# Designing a minibinder against a bacterial pirin domain

The target, a bacterial pirin N-terminal domain-containing protein: MEIKLYPPNKQGTGQFDNGKITEQKPIGFPGEGSEVMRVGPLFYWAWAKADKVGYIPKHPHQGFEIITYVVSGKAEHGDSLGTKSVVGPGGIQVMQTGSGVWHEEGFVGPNMEGFQI

The starting binder, 65 residues long: MKTLAEVVAEALERQQENPNYKYEVRNYKASEEVNPSLVELPVRTKDGRRFILEAKNGFLIIKEL

Predicted structure:
Amino acid sequence: MEIKLYPPNKQGTGQFDNGKITEQKPIGFPGEGSEVMRVGPLFYWAWAKADKVGYIPKHPHQGFEIITYVVSGKAEHGDSLGTKSVVGPGGIQVMQTGSGVWHEEGFVGPNMEGFQI
Amino acid sequence: MKTLAEVVAEALERQQENPNYKYEVRNYKASEEVNPSLVELPVRTKDGRRFILEAKNGFLIIKEL
């Protein structure tokens, strides 16, 4: 068994909405600071926090799945196909992006914490 | 019903098999509460390599089995 360890300073970071949403990214995209950008089919893993309400404007995704787990607070989703979804603590949202979709997100505190993978 | 790890593993298999399937959003309640200080995700590649990815106390740990 081979083990590799990546401390927080070898992981990526991100933010949205002027810092209202902050992220640590164990696995991130090129240029985000992470040393790991892919393990097989998995190419993204973010640990997100929001103290109040942070908003991510509509952006496109295609050909992969996005899984959101909420530890505390709420994660809100809206998309170009009219889907609206809210996930609270202990909830999992699976988004199969298929041939393409535009979606927007809200990270609603207080103390919102969750993962996107 | 399903743990976070099981949901992720199933999604990764679907993504590797057919990434152009129909758009869908599904919500679940996790069968076990996830500890943010310890998250484990099993990952299998198409060429048969197997990994366990851990987010543990803020560290990423990648174990190849």

The binder's helix lies against the target's Pro41, Glu65, Ile67 and Ile92. Its first strand pairs with the target's Ile92 to Gln96, its fourth pairs with Glu2 to Tyr6, and the middle strands cover Val39 and Trp45. All structures and binding outcomes here are computer predictions, not measurements.

Each mutant is made from the template, the best design so far, and compared with it. Substitutions are always in the binder.

## 1. Phe51Ile

Phe51, in the third strand, rests on the target's Val39. Is Phe51Ile predicted to bind better than the template, worse, or the same?

Worse. Isoleucine hardly reaches Val39, and binder Val34 loses its hydrogen bond to the target's Tyr69. The ring's reach probably matters.

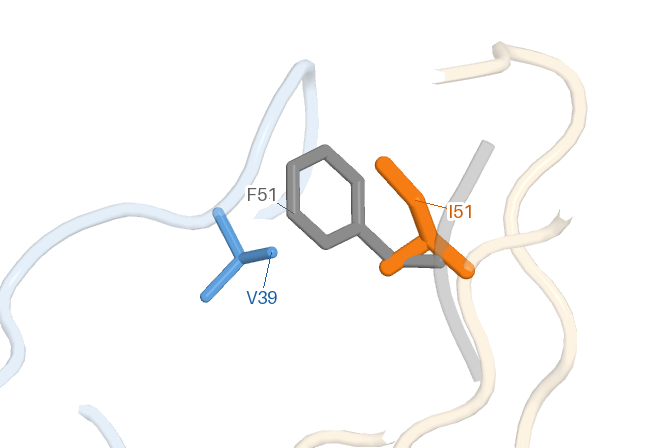
Phe51Ile beside the target's Val39, with the old side chain gray, the new one orange and target residues blue. The close-ups each come from a single predicted structure, whose polar contacts are dashed; the discussion ignores those that don't recur across predictions.

## 2. Leu4Pro, Lys22Val, Tyr28Leu

Leu4 touches the target's Tyr69 and Ile92, Lys22 grazes Gln96, and Tyr28 pairs with Ile92 while covering Val94. Is this mutant a predicted upgrade?

No, a downgrade. Pro4 and Val22 keep similar contacts, but Leu28 loses Val94, and binder Gln15 loses its hydrogen bonds to the target's Pro41 and Glu65. Proline may disturb the helix, though no substitution is isolated.

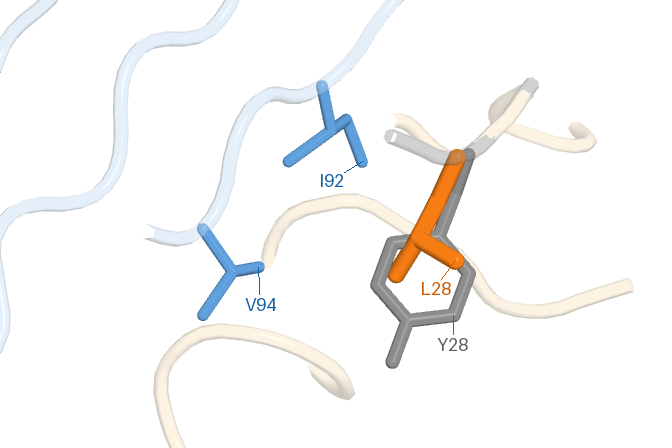
Tyr28Leu with the target's Ile92 and Val94.

## 3. Leu41Phe

Leu41, in the second strand, lies against the target's Trp45 and Ile117. Does Leu41Phe weaken predicted binding?

No, binding looks unaffected. The ring keeps both partners and adds the target's Leu42, so leucine apparently fills this space well enough.

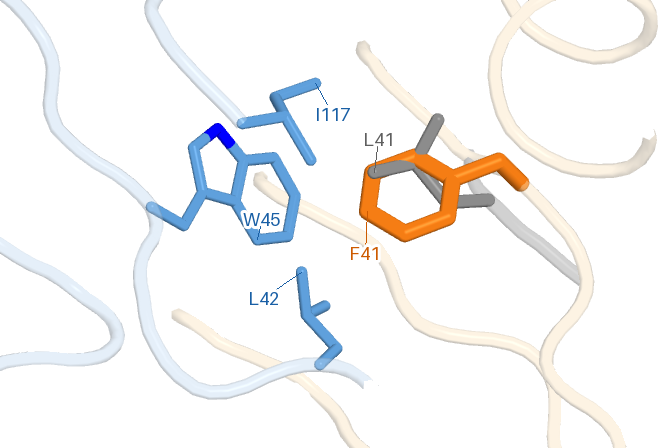
Leu41Phe with the target's Leu42, Trp45 and Ile117.

## 4. Glu64Asp

Glu64, in the fourth strand, pairs backbones with the target's Glu2, bringing like charges close. Does Glu64Asp leave predicted binding better or worse?

Neither; it looks about equal. Aspartate nestles against Glu2 but preserves both the pairing and the charge.

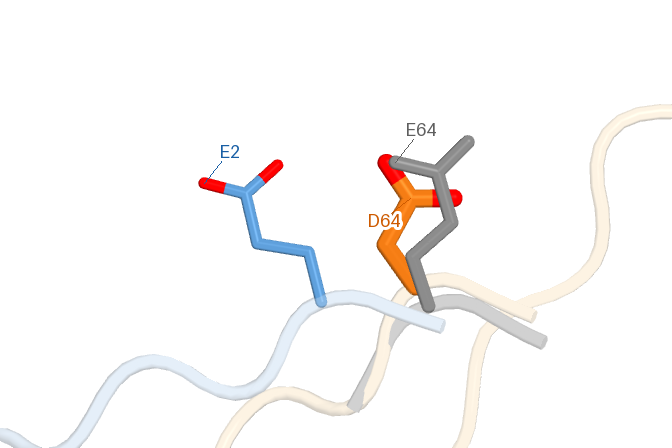
Glu64Asp beside the target's Glu2.

## 5. Phe59Tyr

Phe59, in the fourth strand, covers the target's Leu5, Pro7 and Pro8. Would Phe59Tyr be expected to outcompete the template?

Plausibly not; they look evenly matched. Tyrosine covers the same residues, and its hydroxyl seems to add nothing.

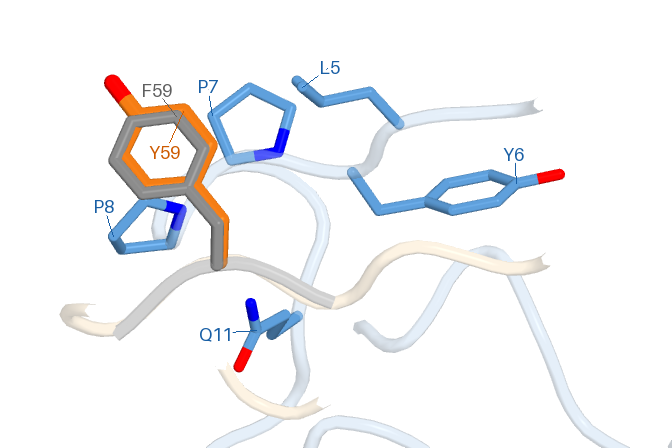
Phe59Tyr with the target's Leu5 to Pro8 and Gln11.

## 6. Pro19Gln

Pro19, in the loop after the helix, touches the target's Gly63. Is predicted binding with Pro19Gln better, worse, or the same?

The same. Glutamine finds no lasting partner, suggesting that this contact is dispensable.

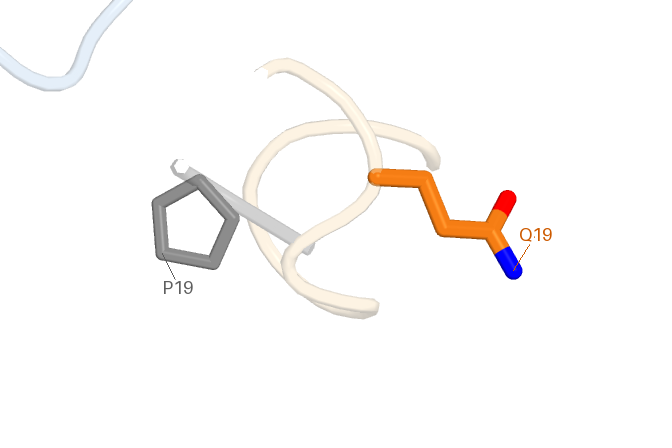
Pro19Gln, with the old binder laid onto the new pose and no target residue close enough to draw.

## 7. Ile61Val

Ile61, in the fourth strand, leans on the target's Leu5. Is Ile61Val an upgrade for predicted binding?

No, a sideways move. Valine, also branched and suited to strands, still reaches Leu5.

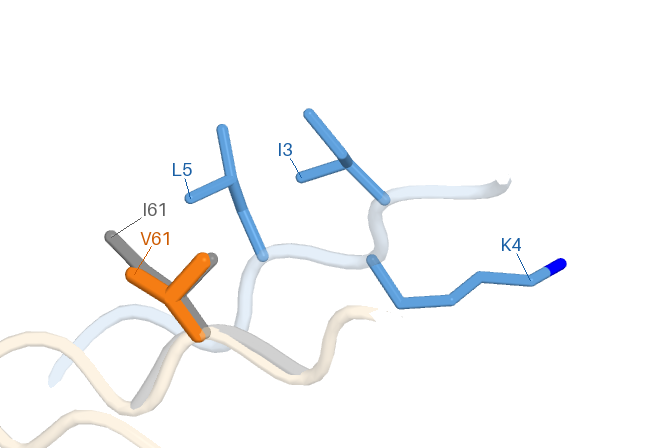
Ile61Val with the target's Ile3, Lys4 and Leu5.

## 8. Leu53Val

Leu53, in the third strand, meets the target's Val39 and Leu42. Is Leu53Val predicted to weaken binding?

No, binding looks unchanged. Valine retains both and also touches the target's Trp45, so a smaller hydrophobic residue seems sufficient.

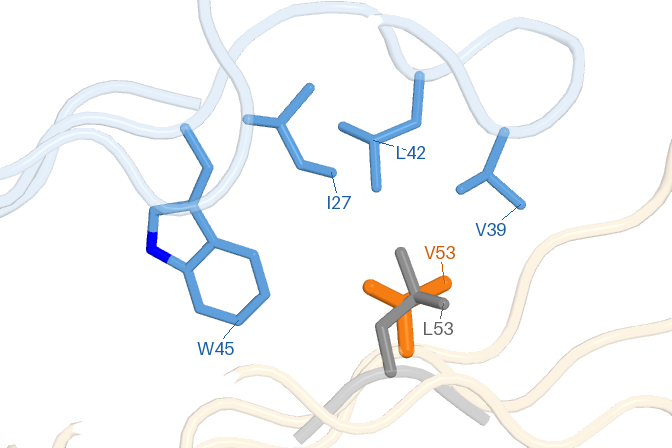
Leu53Val with the target's Ile27, Val39, Leu42 and Trp45.

## 9. Tyr21Phe

Tyr21, in a loop, hydrogen-bonds to the target's Glu65 and touches Gln96. Does Tyr21Phe leave the modelled binding better or worse?

Neither. Phenylalanine lacks the hydroxyl and makes no stable contact. The original bond may be worth little because water competes for it.

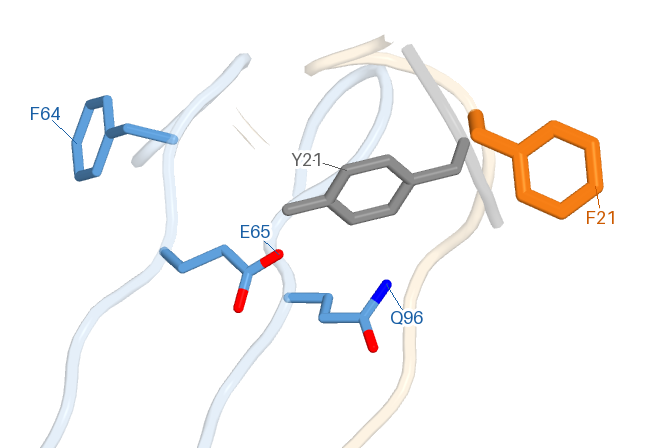
Tyr21Phe with the target's Phe64, Glu65 and Gln96.

## 10. Gln15Tyr, Glu33Ile, Glu64His

Gln15, in the helix, hydrogen-bonds to the backbone of the target's Pro41 and Glu65 and touches Phe64. Glu33 skims the target's Tyr69, and Glu64 pairs with Glu2. Would this mutant be expected to outcompete the template?

No, it would plausibly lose by a wide margin. The binder cannot be placed reliably, so its contacts are unknown. Replacing Gln15's amide with a bulky ring is a reasonable suspect, but the other substitutions could contribute.

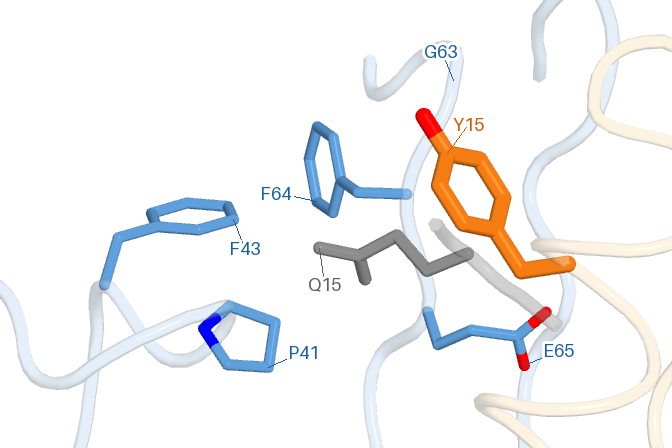
Gln15Tyr with the target's Pro41, Phe43, Gly63, Phe64 and Glu65.

## 11. Tyr23Val, Glu33Asp, Glu54Ala

Tyr23, in a loop, hydrogen-bonds to the target's His77 and Asp79 amid Leu81, Met95, Gln96, Thr97 and Val101. Glu33 and Glu54 only brush the target's Tyr69 and Trp45, respectively. Is predicted binding better, worse, or the same?

The same. Val23 gives up the hydrogen bonds but keeps Leu81, Thr97 and Val101, while Asp33 and Ala54 stay peripheral. A new backbone bond from binder Lys22 to the target's Gly98 may compensate.

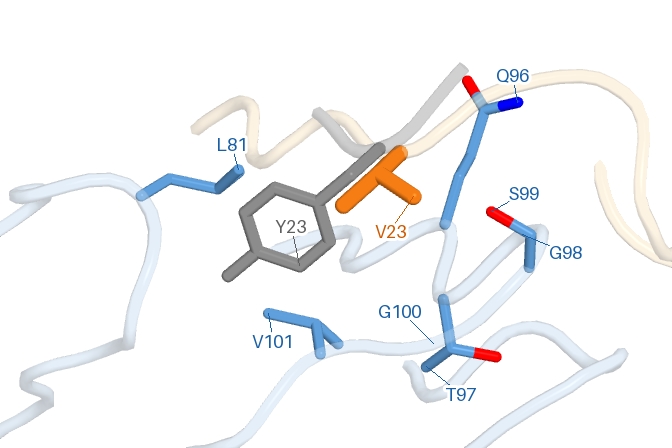
Tyr23Val with the target's Leu81 and Gln96 to Val101.

## 12. Glu64Asn

Glu64 pairs with the target's similarly charged Glu2. Is the neutral Glu64Asn a predicted upgrade?

No, a sideways move. The backbone pairing survives, and removing the charge brings no gain, so the repulsion is probably minor.

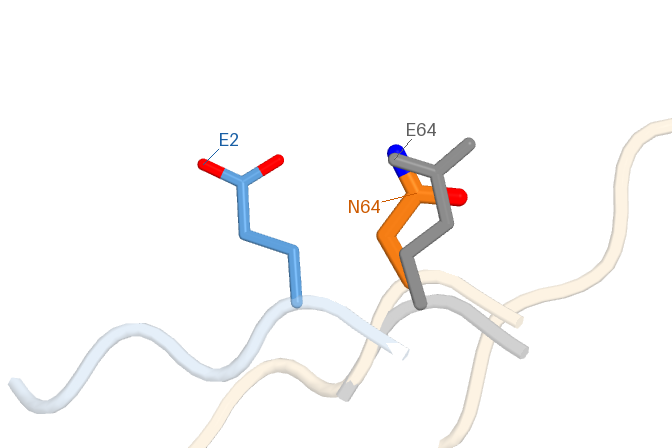
Glu64Asn beside the target's Glu2.

## 13. Leu4Phe

Leu4, early in the helix, sits on the target's Tyr69 and Ile92. Does Leu4Phe weaken predicted binding?

No, it strengthens it. The ring keeps both and extends to the target's Ile67 and Ile117, likely filling this hydrophobic patch more fully. This mutant becomes the template.

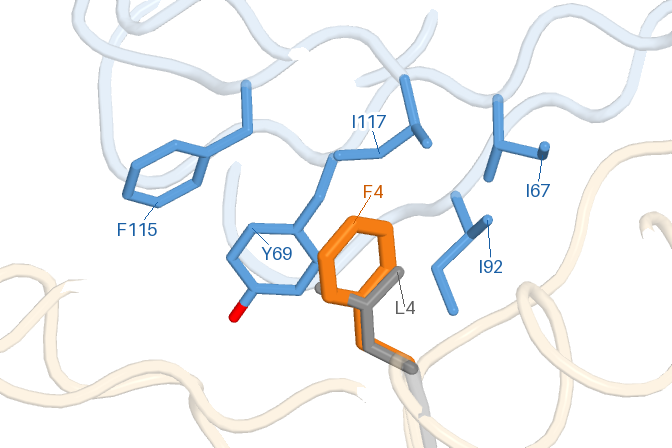
Leu4Phe with the target's Ile67, Tyr69, Ile92, Phe115 and Ile117.

## 14. Val34Ala

Val34, in a loop, rests on the target's Tyr69 and hydrogen-bonds to it through its own backbone. Does Val34Ala leave predicted binding better or worse?

Worse. Alanine loses both interactions and touches the target's Val71 instead, while binder Pro36 comes off Phe115. Valine's bulk probably holds the loop in position.

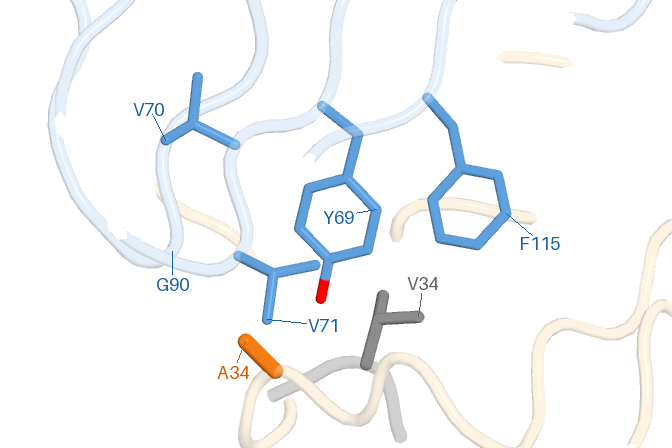
Val34Ala with the target's Tyr69 to Val71, Gly90 and Phe115.

## 15. Leu12Ile, Tyr23Arg, Ile62Leu

Leu12 touches the target's Pro41 and Leu42, Tyr23 bonds to His77 and Asp79, and Ile62 pairs with Lys4 while touching Tyr6 and Val36. Would this mutant be expected to outcompete the template?

No, it would plausibly lose. Ile12 loses Leu42, Arg23 bonds to the target's Gly100 backbone instead, and Leu62 trades Tyr6 and Val36 for Val39. Since mutant 11 tolerates losing Tyr23's bonds, altered hydrophobic packing may be responsible, though arginine cannot be excluded.

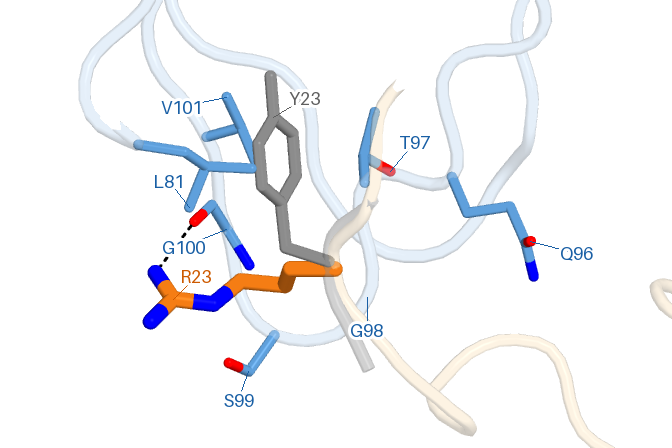
Tyr23Arg with the target's Leu81 and Gln96 to Val101.

## 16. Ala55Phe

Ala55, in the third strand, touches the target's Trp45. Is Ala55Phe predicted to bind better, worse, or the same?

Better. Phenylalanine also reaches the target's Pro26, Trp47 and Phe115, apparently occupying an aromatic-lined space that alanine leaves empty. This mutant is the new template.

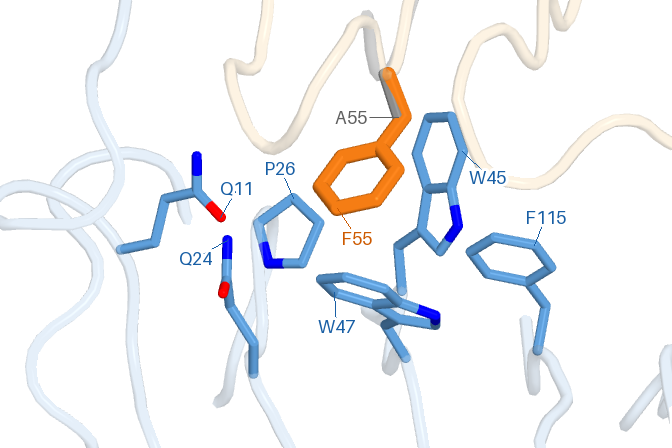
Ala55Phe with the target's Gln11, Gln24, Pro26, Trp45, Trp47 and Phe115.

## 17. Tyr23Pro

Tyr23 still bonds to the target's His77 and Asp79 and spreads over the neighbouring residues. Is Tyr23Pro a predicted upgrade?

No, a sideways move. Proline keeps only the target's Leu81 and Thr97, while binder Tyr21 gains a backbone bond to Ser99. The loop seems able to adjust, making tyrosine replaceable.

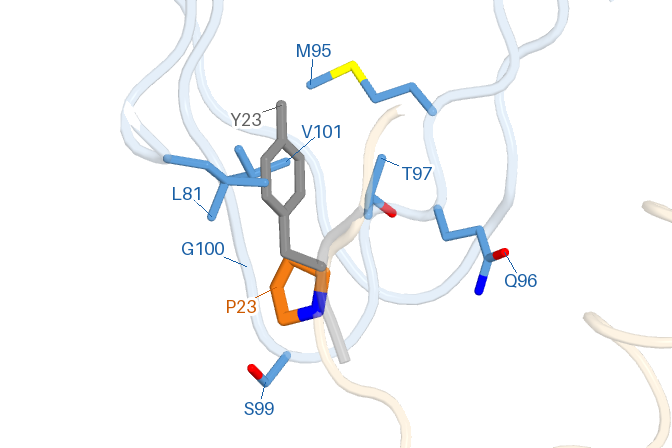
Tyr23Pro with the target's Leu81, Met95 to Thr97 and Ser99 to Val101.

## 18. Val8Ser, Asn27His, Tyr28Phe

Val8, in the helix, touches the target's Ile67 and Ile117. In the first strand, Asn27 hydrogen-bonds to the target's Ser85, and Tyr28 lies on Ile92 and Val94. Does this combination weaken predicted binding?

No, it strengthens it. Ser8 largely withdraws, Phe28 keeps tyrosine's contacts, and His27 retains Ser85 while adding a hydrogen bond and packing with the target's Gln93. Histidine may explain the gain, but it is not tested alone. All three substitutions enter the template.

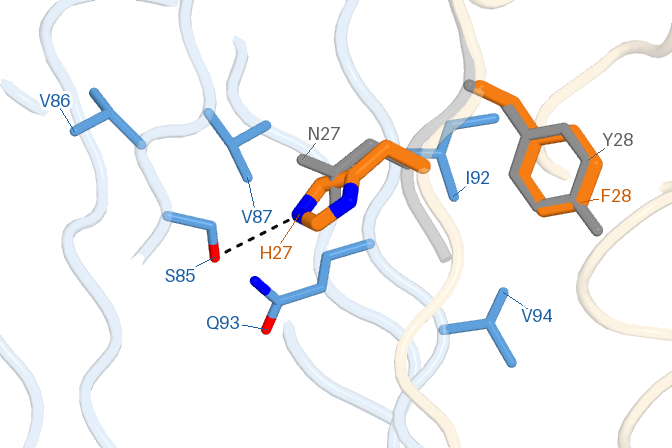
Tyr28Phe and Asn27His with the target's Ser85 to Val87 and Ile92 to Val94.

## 19. Phe55Val

Phe55 sits among the target's Pro26, Trp45, Trp47 and Phe115. Does Phe55Val leave predicted binding better or worse?

Worse. Valine keeps Pro26 and Trp45 but falls short of Trp47 and Phe115. Like alanine, it seems too small.

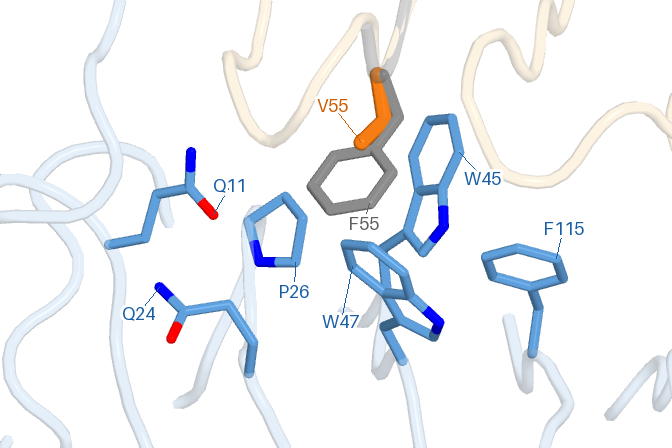
Phe55Val with the target's Gln11, Gln24, Pro26, Trp45, Trp47 and Phe115.

## What this target wants

Mutant 18 is the best design, carrying Leu4Phe, Val8Ser, Asn27His, Tyr28Phe and Ala55Phe. Its modelled interface is confident, and it is predicted to bind far better than the starting binder.

Its sequence: MKTFAEVSAEALERQQENPNYKYEVRHFKASEEVNPSLVELPVRTKDGRRFILEFKNGFLIIKEL

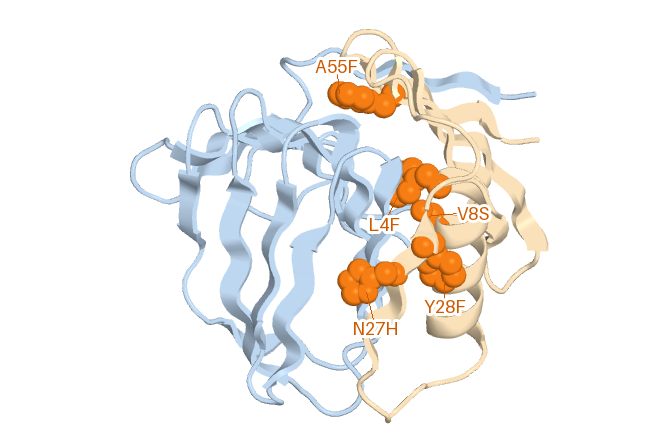
The final complex, with the target pale blue, the binder pale orange and the side chains that differ from the start as orange spheres.

The predictions favor aromatic rings at binder position 4, over the target's Ile67, Tyr69, Ile92 and Ile117; at 55, beside Trp45, Trp47 and Phe115; and at 51, against Val39. They also favor valine at 34, against the target's Tyr69. Evidence from combined substitutions more tentatively supports binder Gln15 for bonding to the target's backbone, His27 near Ser85 and Gln93, and a ring at 28 over Val94. The best design retains both strand pairings, along the target's Glu2 to Tyr6 and Ile92 to Gln96.

Binder positions 19, 21, 23, 41, 53, 59, 61 and 64 each tolerate a single substitution without predicted gain. The predictions argue against shrinking the side chains at 34, 51 and 55 and, less certainly, against proline at 4 or a bulky ring at 15.